Client: What is the target?

Consultant: A MoaD/ThiS family protein from a Gammaproteobacteria bacterium. The site spans several strands, neighboring loops and a little helix, mixing acidic and hydrophobic side chains.

Client: Here is the target sequence: MAVVILQSDFARRHTGGQTTLEVNASDYGSLLAVLDRRYPGLAVSLGVGMAVAIDGEIFPTPLLQAVGPDSEVHFLPVIGGG

And the starting binder, a nanobody: QVQLVESGGGLVQPGGSLRLSCAASGISFIIIAMGWYRQAPGKQRELVARSLATGRTKYADSVKGRFTISRDNDKSTVYLQMNSLKPEDTAVYYCNILPYSEAYGVLGHSWGQGTQVTVSS

Co-folded model of the target and the binder:
Amino acid sequence: MAVVILQSDFARRHTGGQTTLEVNASDYGSLLAVLDRRYPGLAVSLGVGMAVAIDGEIFPTPLLQAVGPDSEVHFLPVIGGG
Amino acid sequence: QVQLVESGGGLVQPGGSLRLSCAASGISFIIIAMGWYRQAPGKQRELVARSLATGRTKYADSVKGRFTISRDNDKSTVYLQMNSLKPEDTAVYYCNILPYSEAYGVLGHSWGQGTQVTVSS
């Protein structure tokens, strides 16, 4: 399963403090759908003020990016302009 | 800003080994990914190996079984052990990291200056 990594403050507010989530999905869009089903409203919260890194690459428009069972997805708060 | 210090390149005979190292320093940051790319003359830069935050690794098919990436998070250092070197491995090898700073956010990828690896008899 892919691993989703969240910052602690975000996780405290939205996932009950869970900073690491395992998700079975084949792309970023499907990953968001799975997360939103587990935590209603999470997809909206993840869509604001976040940079997305998939397997160590930043994707400004990640919707169709592939996600595999060994993938690591970071949601990283955008600062300063955030 | 993140600074990268590379070492370990050189000239080696086919079948030989080299160990590359790259230390990252600068503002306090979390390392999302560290790794190595290479560029041979006339070719595009390609990923060789990458170590992700959880310790998951990725390798180019051409180096699997011969190269091993490892990292020391306490020293913000990544290593590439290169065994069974072939002439086709001749390239400039570049260290790369993706840092994240709680103070400054996403800083983008940082690259080393590159170190030459030459495999020739």

Consultant: Numbering is sequential along each chain. Structures and effects alike are computed, not measured, each effect by comparing predicted interfaces. Every round is judged against the parent sequence, the best design so far.

Client: Round one makes R50->H and T54->Q in CDR2. R50 forms a salt bridge with target E57 and hydrogen-bonds to the D55 backbone, while T54 hydrogen-bonds to target E72 through side chain and backbone.

Consultant: The pair is computed to be strongly unfavorable, and the parent sequence stays. No reliable binding arrangement emerges. Histidine is shorter than arginine and mostly uncharged, and glutamine is longer than threonine, so either could disrupt this polar network.

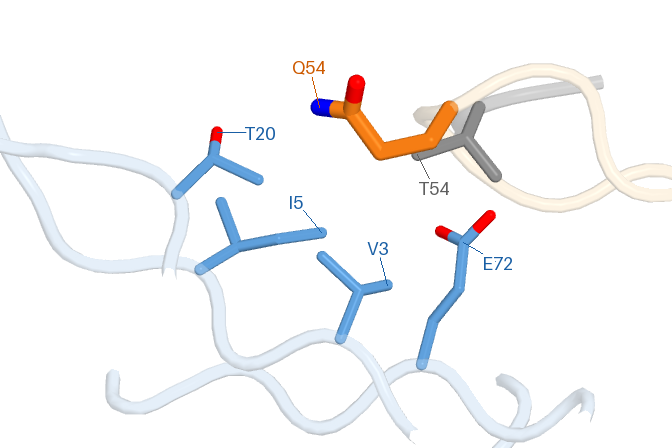
T54->Q near target V3, I5 and E72, with the old side chain gray, the new one orange and target residues blue. Each close-up shows one of several predicted models, with close polar atoms joined by dashes; the description keeps to bonds found in a majority of the models.

Client: What about I30->Q in CDR1, where isoleucine has no consistent contact with the target?

Consultant: This is computed to be favorable and enters the parent sequence. Q30 hydrogen-bonds to target Q7, so the amide probably supplies a polar partner that isoleucine cannot. Binder E102 also comes near the similarly charged target D9.

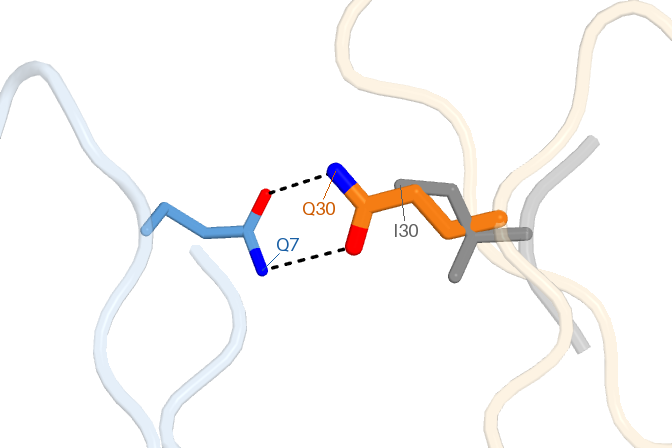
I30->Q beside target Q7.

Client: Next come L52->K in CDR2 and Y100->L in CDR3. L52 rests against target D55 and E72. Y100 lies against target Q7, L76 and P77, hydrogen-bonding to the P77 backbone.

Consultant: Together they are computed to be very unfavorable, so neither is kept. The model cannot place the binder with confidence. Leucine lacks tyrosine's broad ring and hydroxyl, and lysine may fit poorly at 52 despite the nearby acids, but their effects cannot be separated.

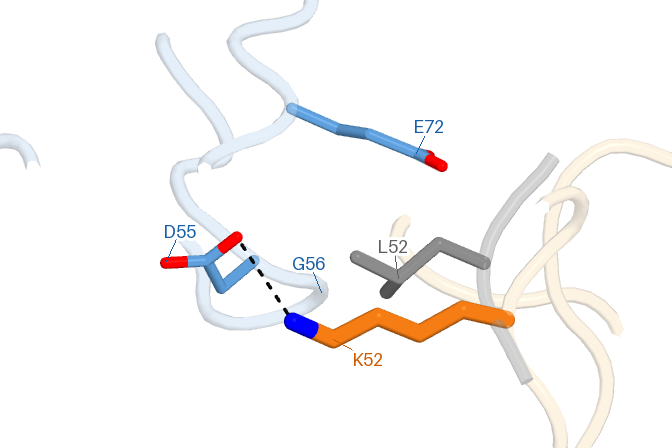
L52->K with target D55, G56 and E72.

Client: And Q30->N with A53->N? Q30 has its bond to target Q7, and binder A53, in CDR2, makes a backbone hydrogen bond to target E72.

Consultant: The computed effect is heavily unfavorable, and both are dropped. N53 keeps the backbone bond and adds contact with target H74, but N30 loses Q7, and binder E102 moves away from target D9. Asparagine, one carbon shorter than glutamine, may not reach Q7, though position 53 could share the blame.

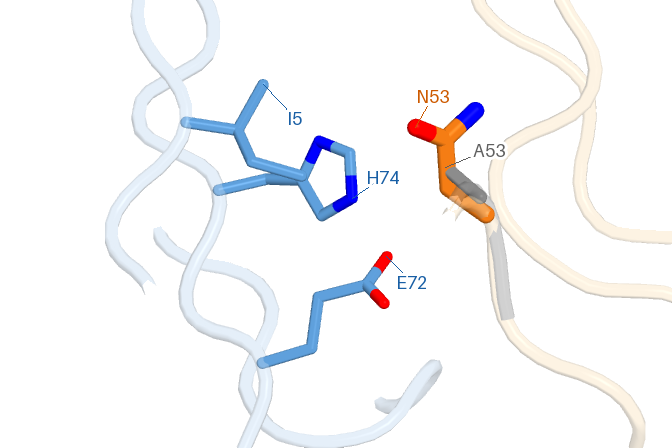
A53->N with target I5, E72 and H74.

Client: Suppose L52->K is paired with R56->N, also in CDR2. L52 contacts target D55 and E72, while R56 lies on target V3 and D70 and hydrogen-bonds to the M1 and D70 backbones.

Consultant: That combination is also computed to be strongly unfavorable and is discarded. It yields no trustworthy complex. Asparagine lacks arginine's reach, and the recurrence of K52 casts suspicion on lysine there without isolating it.

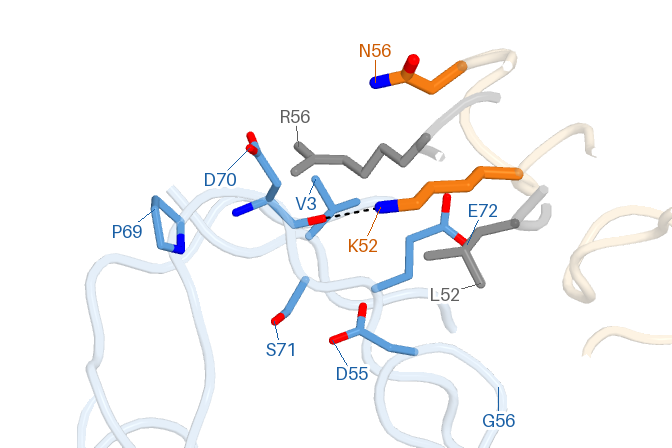
L52->K and R56->N with target V3, D55, D70 and E72.

Client: How about R56->L with L98->I? R56 has those same contacts, and L98, in CDR3, sits against target G56 and I58.

Consultant: A large unfavorable effect is computed, leaving the parent sequence unchanged. The binder's placement becomes uncertain. Leucine cannot make arginine's side-chain hydrogen bonds, and isoleucine branches closer to the backbone than leucine, which could spoil the fit at 98.

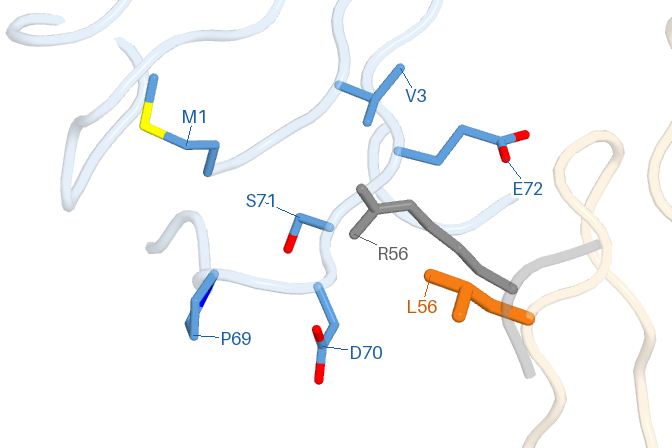
R56->L with target M1, V3 and D70.

Client: What does A103->L do in CDR3? The alanine only grazes target I79.

Consultant: It is computed to be neutral and is not carried forward. Leucine likewise just brushes I79, so the extra bulk apparently finds little to rest on.

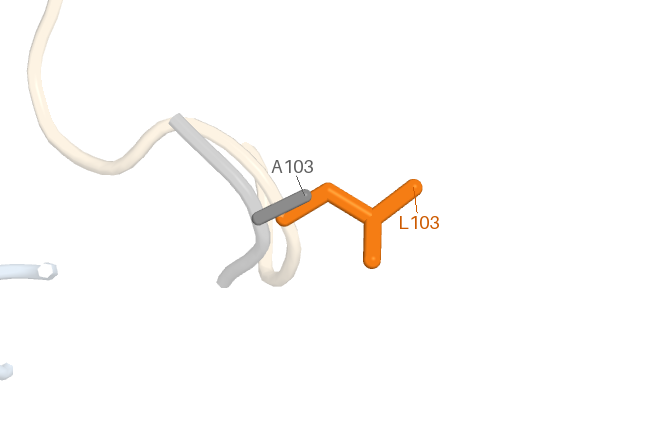
A103->L, with no target residue close enough to be drawn.

Client: Now A53->R and P99->G. Binder A53 has its backbone bond to target E72, and P99, in CDR3, makes no regular target contact.

Consultant: These are computed to be favorable, and both join the parent sequence. R53 keeps the bond and leans on target H74, G99 still has no stable contact, and binder R50 loses its salt bridge to target E57. The H74 contact may help, but N53 has one too in an unfavorable pair. Glycine might instead let CDR3 settle better, so neither change gets sole credit.

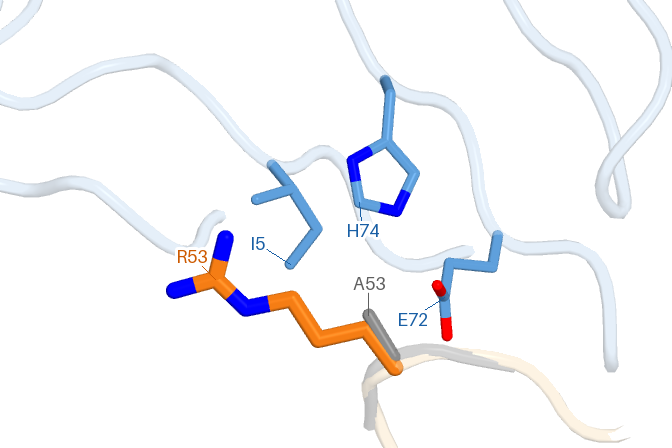
A53->R with target I5, E72 and H74.

Client: E102, in CDR3, sits near target D9, and both are negative. What happens with E102->Q?

Consultant: The computed effect is neutral, so E102 remains. Q102 removes the charge pairing and hydrogen-bonds to target Q7, with no clear benefit. Perhaps the repulsion costs little to begin with.

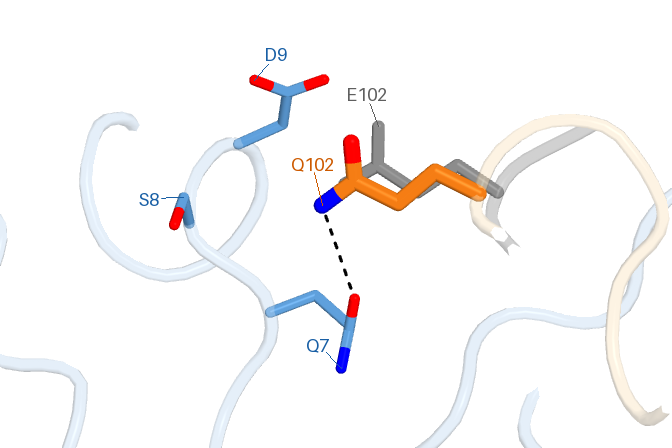
E102->Q with target Q7, S8 and D9.

Client: And K58->S, at the end of CDR2? The lysine rests on target D55 and forms a salt bridge with it.

Consultant: Serine is computed to be unfavorable, and lysine stays. S58 has no lasting target contact. Binder R50 regains its bridge to target E57, and binder R56 bonds to the target S71 backbone, but these apparently cannot replace a long, positive side chain at D55.

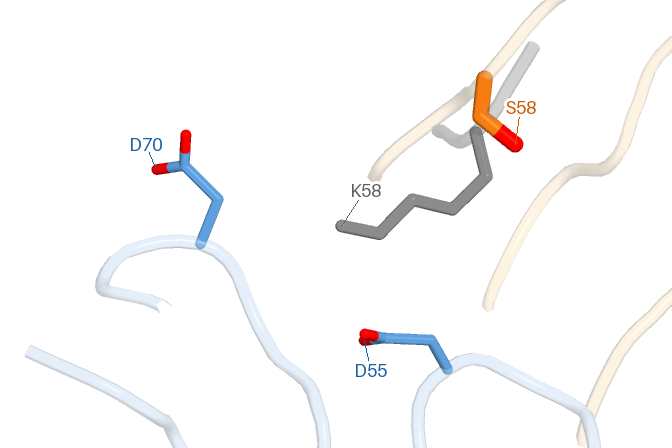
K58->S with target D55 and D70.

Client: Consider I32->L with L52->D. I32, in CDR1, nestles against target H74 and L76, and L52 against target D55 and E72.

Consultant: This pair is computed to be sharply unfavorable and is set aside. No dependable arrangement is found. Aspartate would put a negative charge between two target acids, a plausible cause, although the altered branching at 32 may also matter.

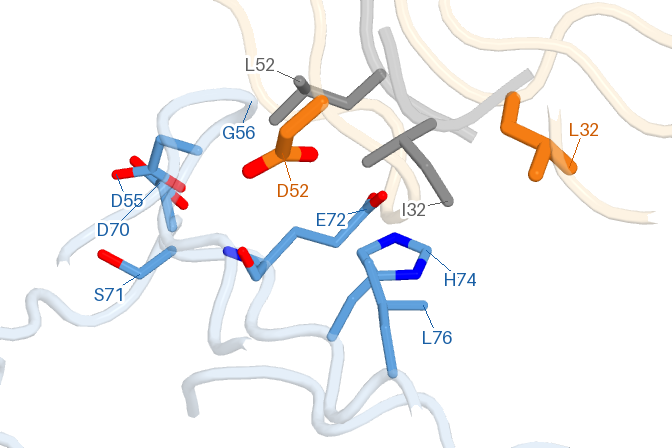
L52->D and I32->L laid onto the earlier design's pose, with target D55, E72, H74 and L76.

Client: What of Y104->I in CDR3, where tyrosine only skims target I79?

Consultant: It is computed to make no real difference, and Y104 is retained. Isoleucine is just as marginal against I79, suggesting the ring contributes little to the interface.

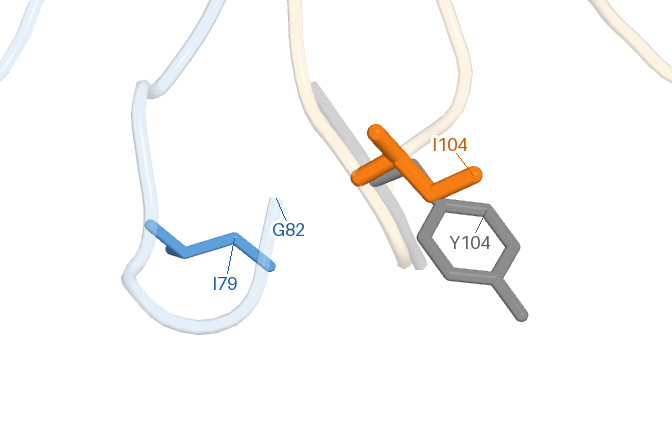
Y104->I with target I79 and G82.

Client: Then A33->R in CDR1? The alanine has only glancing contact with target G56.

Consultant: The change is computed to be neutral and is not adopted. R33 presses on target G56 and hydrogen-bonds to its backbone. However, binder R50 loses its G56 contact and its bond to the D55 backbone, and binder K58 no longer rests on D55. Gains and losses seem to cancel.

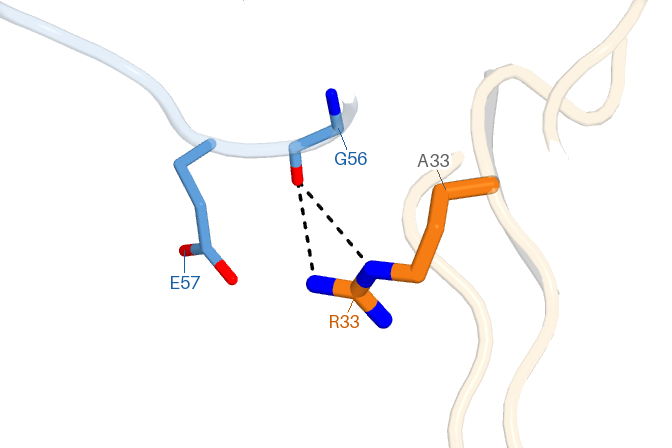
A33->R with target G56 and E57.

Client: How do R53->K and G105->R fare? R53 contacts target H74 and the E72 backbone, while G105, in CDR3, hardly meets target P77 and I79.

Consultant: Their effect is computed to be favorable, and the parent sequence takes both. K53 preserves arginine's contacts. R105 lies along target P77, V78 and I79, with a backbone-to-backbone hydrogen bond to I79, despite approaching the positive target R13. Binder E102 gains contact with target Q7 and bonds to the S8 and D9 backbones, while binder V106 leaves target I58. The broader CDR3 contact is a likely explanation, though neither change is tested alone.

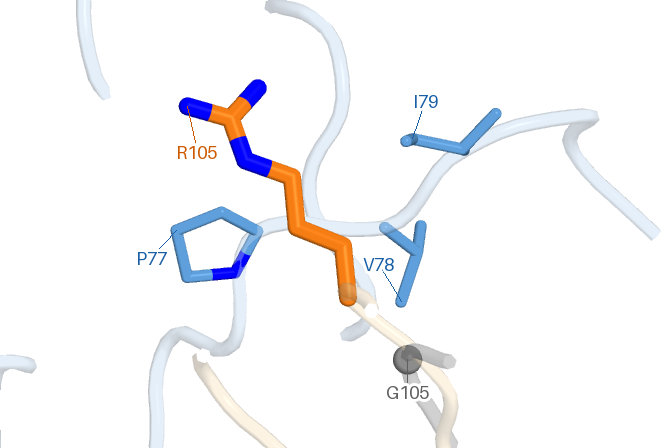
G105->R with target P77, V78 and I79.

Client: What about L98->N and R105->F? L98 covers target G56 and I58, and R105 runs along target P77 to I79, near R13.

Consultant: They are computed to be unfavorable, so both are left behind. F105 keeps the packing and the I79 backbone bond without the like-charge pairing. N98 trades leucine's packing for a hydrogen bond to the target G56 backbone, and binder E102 loses its bonds to target S8 and D9. Either loss could account for the result.

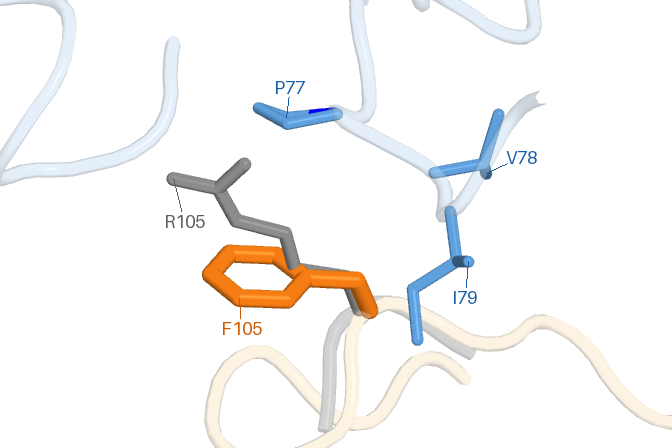
R105->F with target P77, V78 and I79.

Client: And Y104->M, with the tyrosine still just brushing target I79?

Consultant: Neutral is the computed outcome, and the parent sequence stands. Methionine touches I79 as lightly as tyrosine and isoleucine do, so this position probably lies at the fringe.

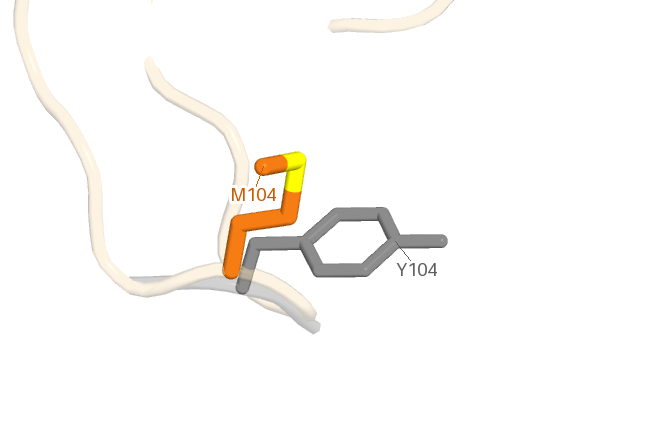
Y104->M, with no target residue close enough to be drawn.

Client: What happens with I32->G, given that isoleucine sits against target H74 and L76?

Consultant: Glycine is computed to be strongly unfavorable and is rejected. The prediction no longer settles on a credible complex. This change stands alone, so position 32 matters, probably because its side chain covers that patch and steadies CDR1.

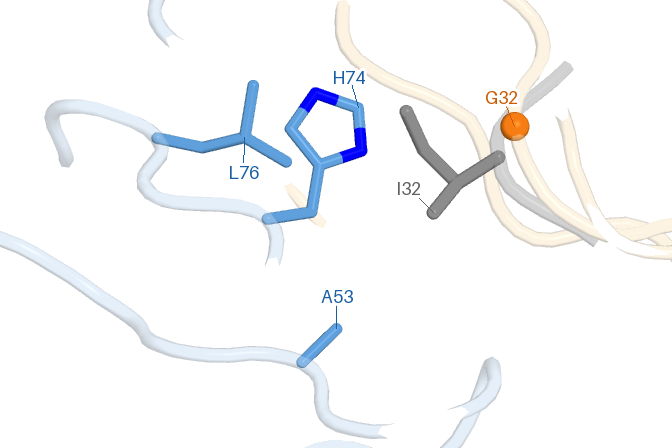
I32->G with target A53, H74 and L76.

Client: Which design is best overall?

Consultant: The one carrying I30->Q, A53->K, P99->G and G105->R. It is computed to be far more favorable than the start, with a confidently predicted interface.

Its sequence is: QVQLVESGGGLVQPGGSLRLSCAASGISFQIIAMGWYRQAPGKQRELVARSLKTGRTKYADSVKGRFTISRDNDKSTVYLQMNSLKPEDTAVYYCNILGYSEAYRVLGHSWGQGTQVTVSS

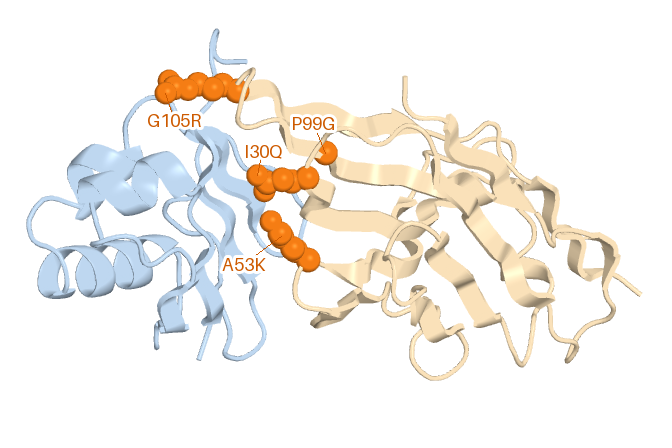
The final complex, with the target pale blue, the binder pale orange and side chains that differ from the start as orange spheres.

Client: So what does this target want from a binder?

Consultant: The predictions favor hydrophobic cover for target H74, L76 and I58, supplied by binder I32, L98 and L107, with Y100 spanning target Q7, L76 and P77. Along the acidic stretch, they favor a positive K58 at target D55, an uncharged L52 between D55 and E72, hydrogen bonds from T54 to E72, and long R50 and R56 side chains reaching the target backbone. They also favor glutamine at 30 for target Q7, and designs with a long basic residue at 53, glycine at 99 and arginine at 105 along target P77 to I79.

They argue against stripping the side chain from 32 or shortening 58 to serine. Charge at 52, a polar residue at 98 and replacements at 50, 54, 56 or 100 also look risky, although that evidence comes only from paired changes. The substitutions tried at 33, 102, 103 and 104 offer no predicted gain, even when they add a hydrogen bond.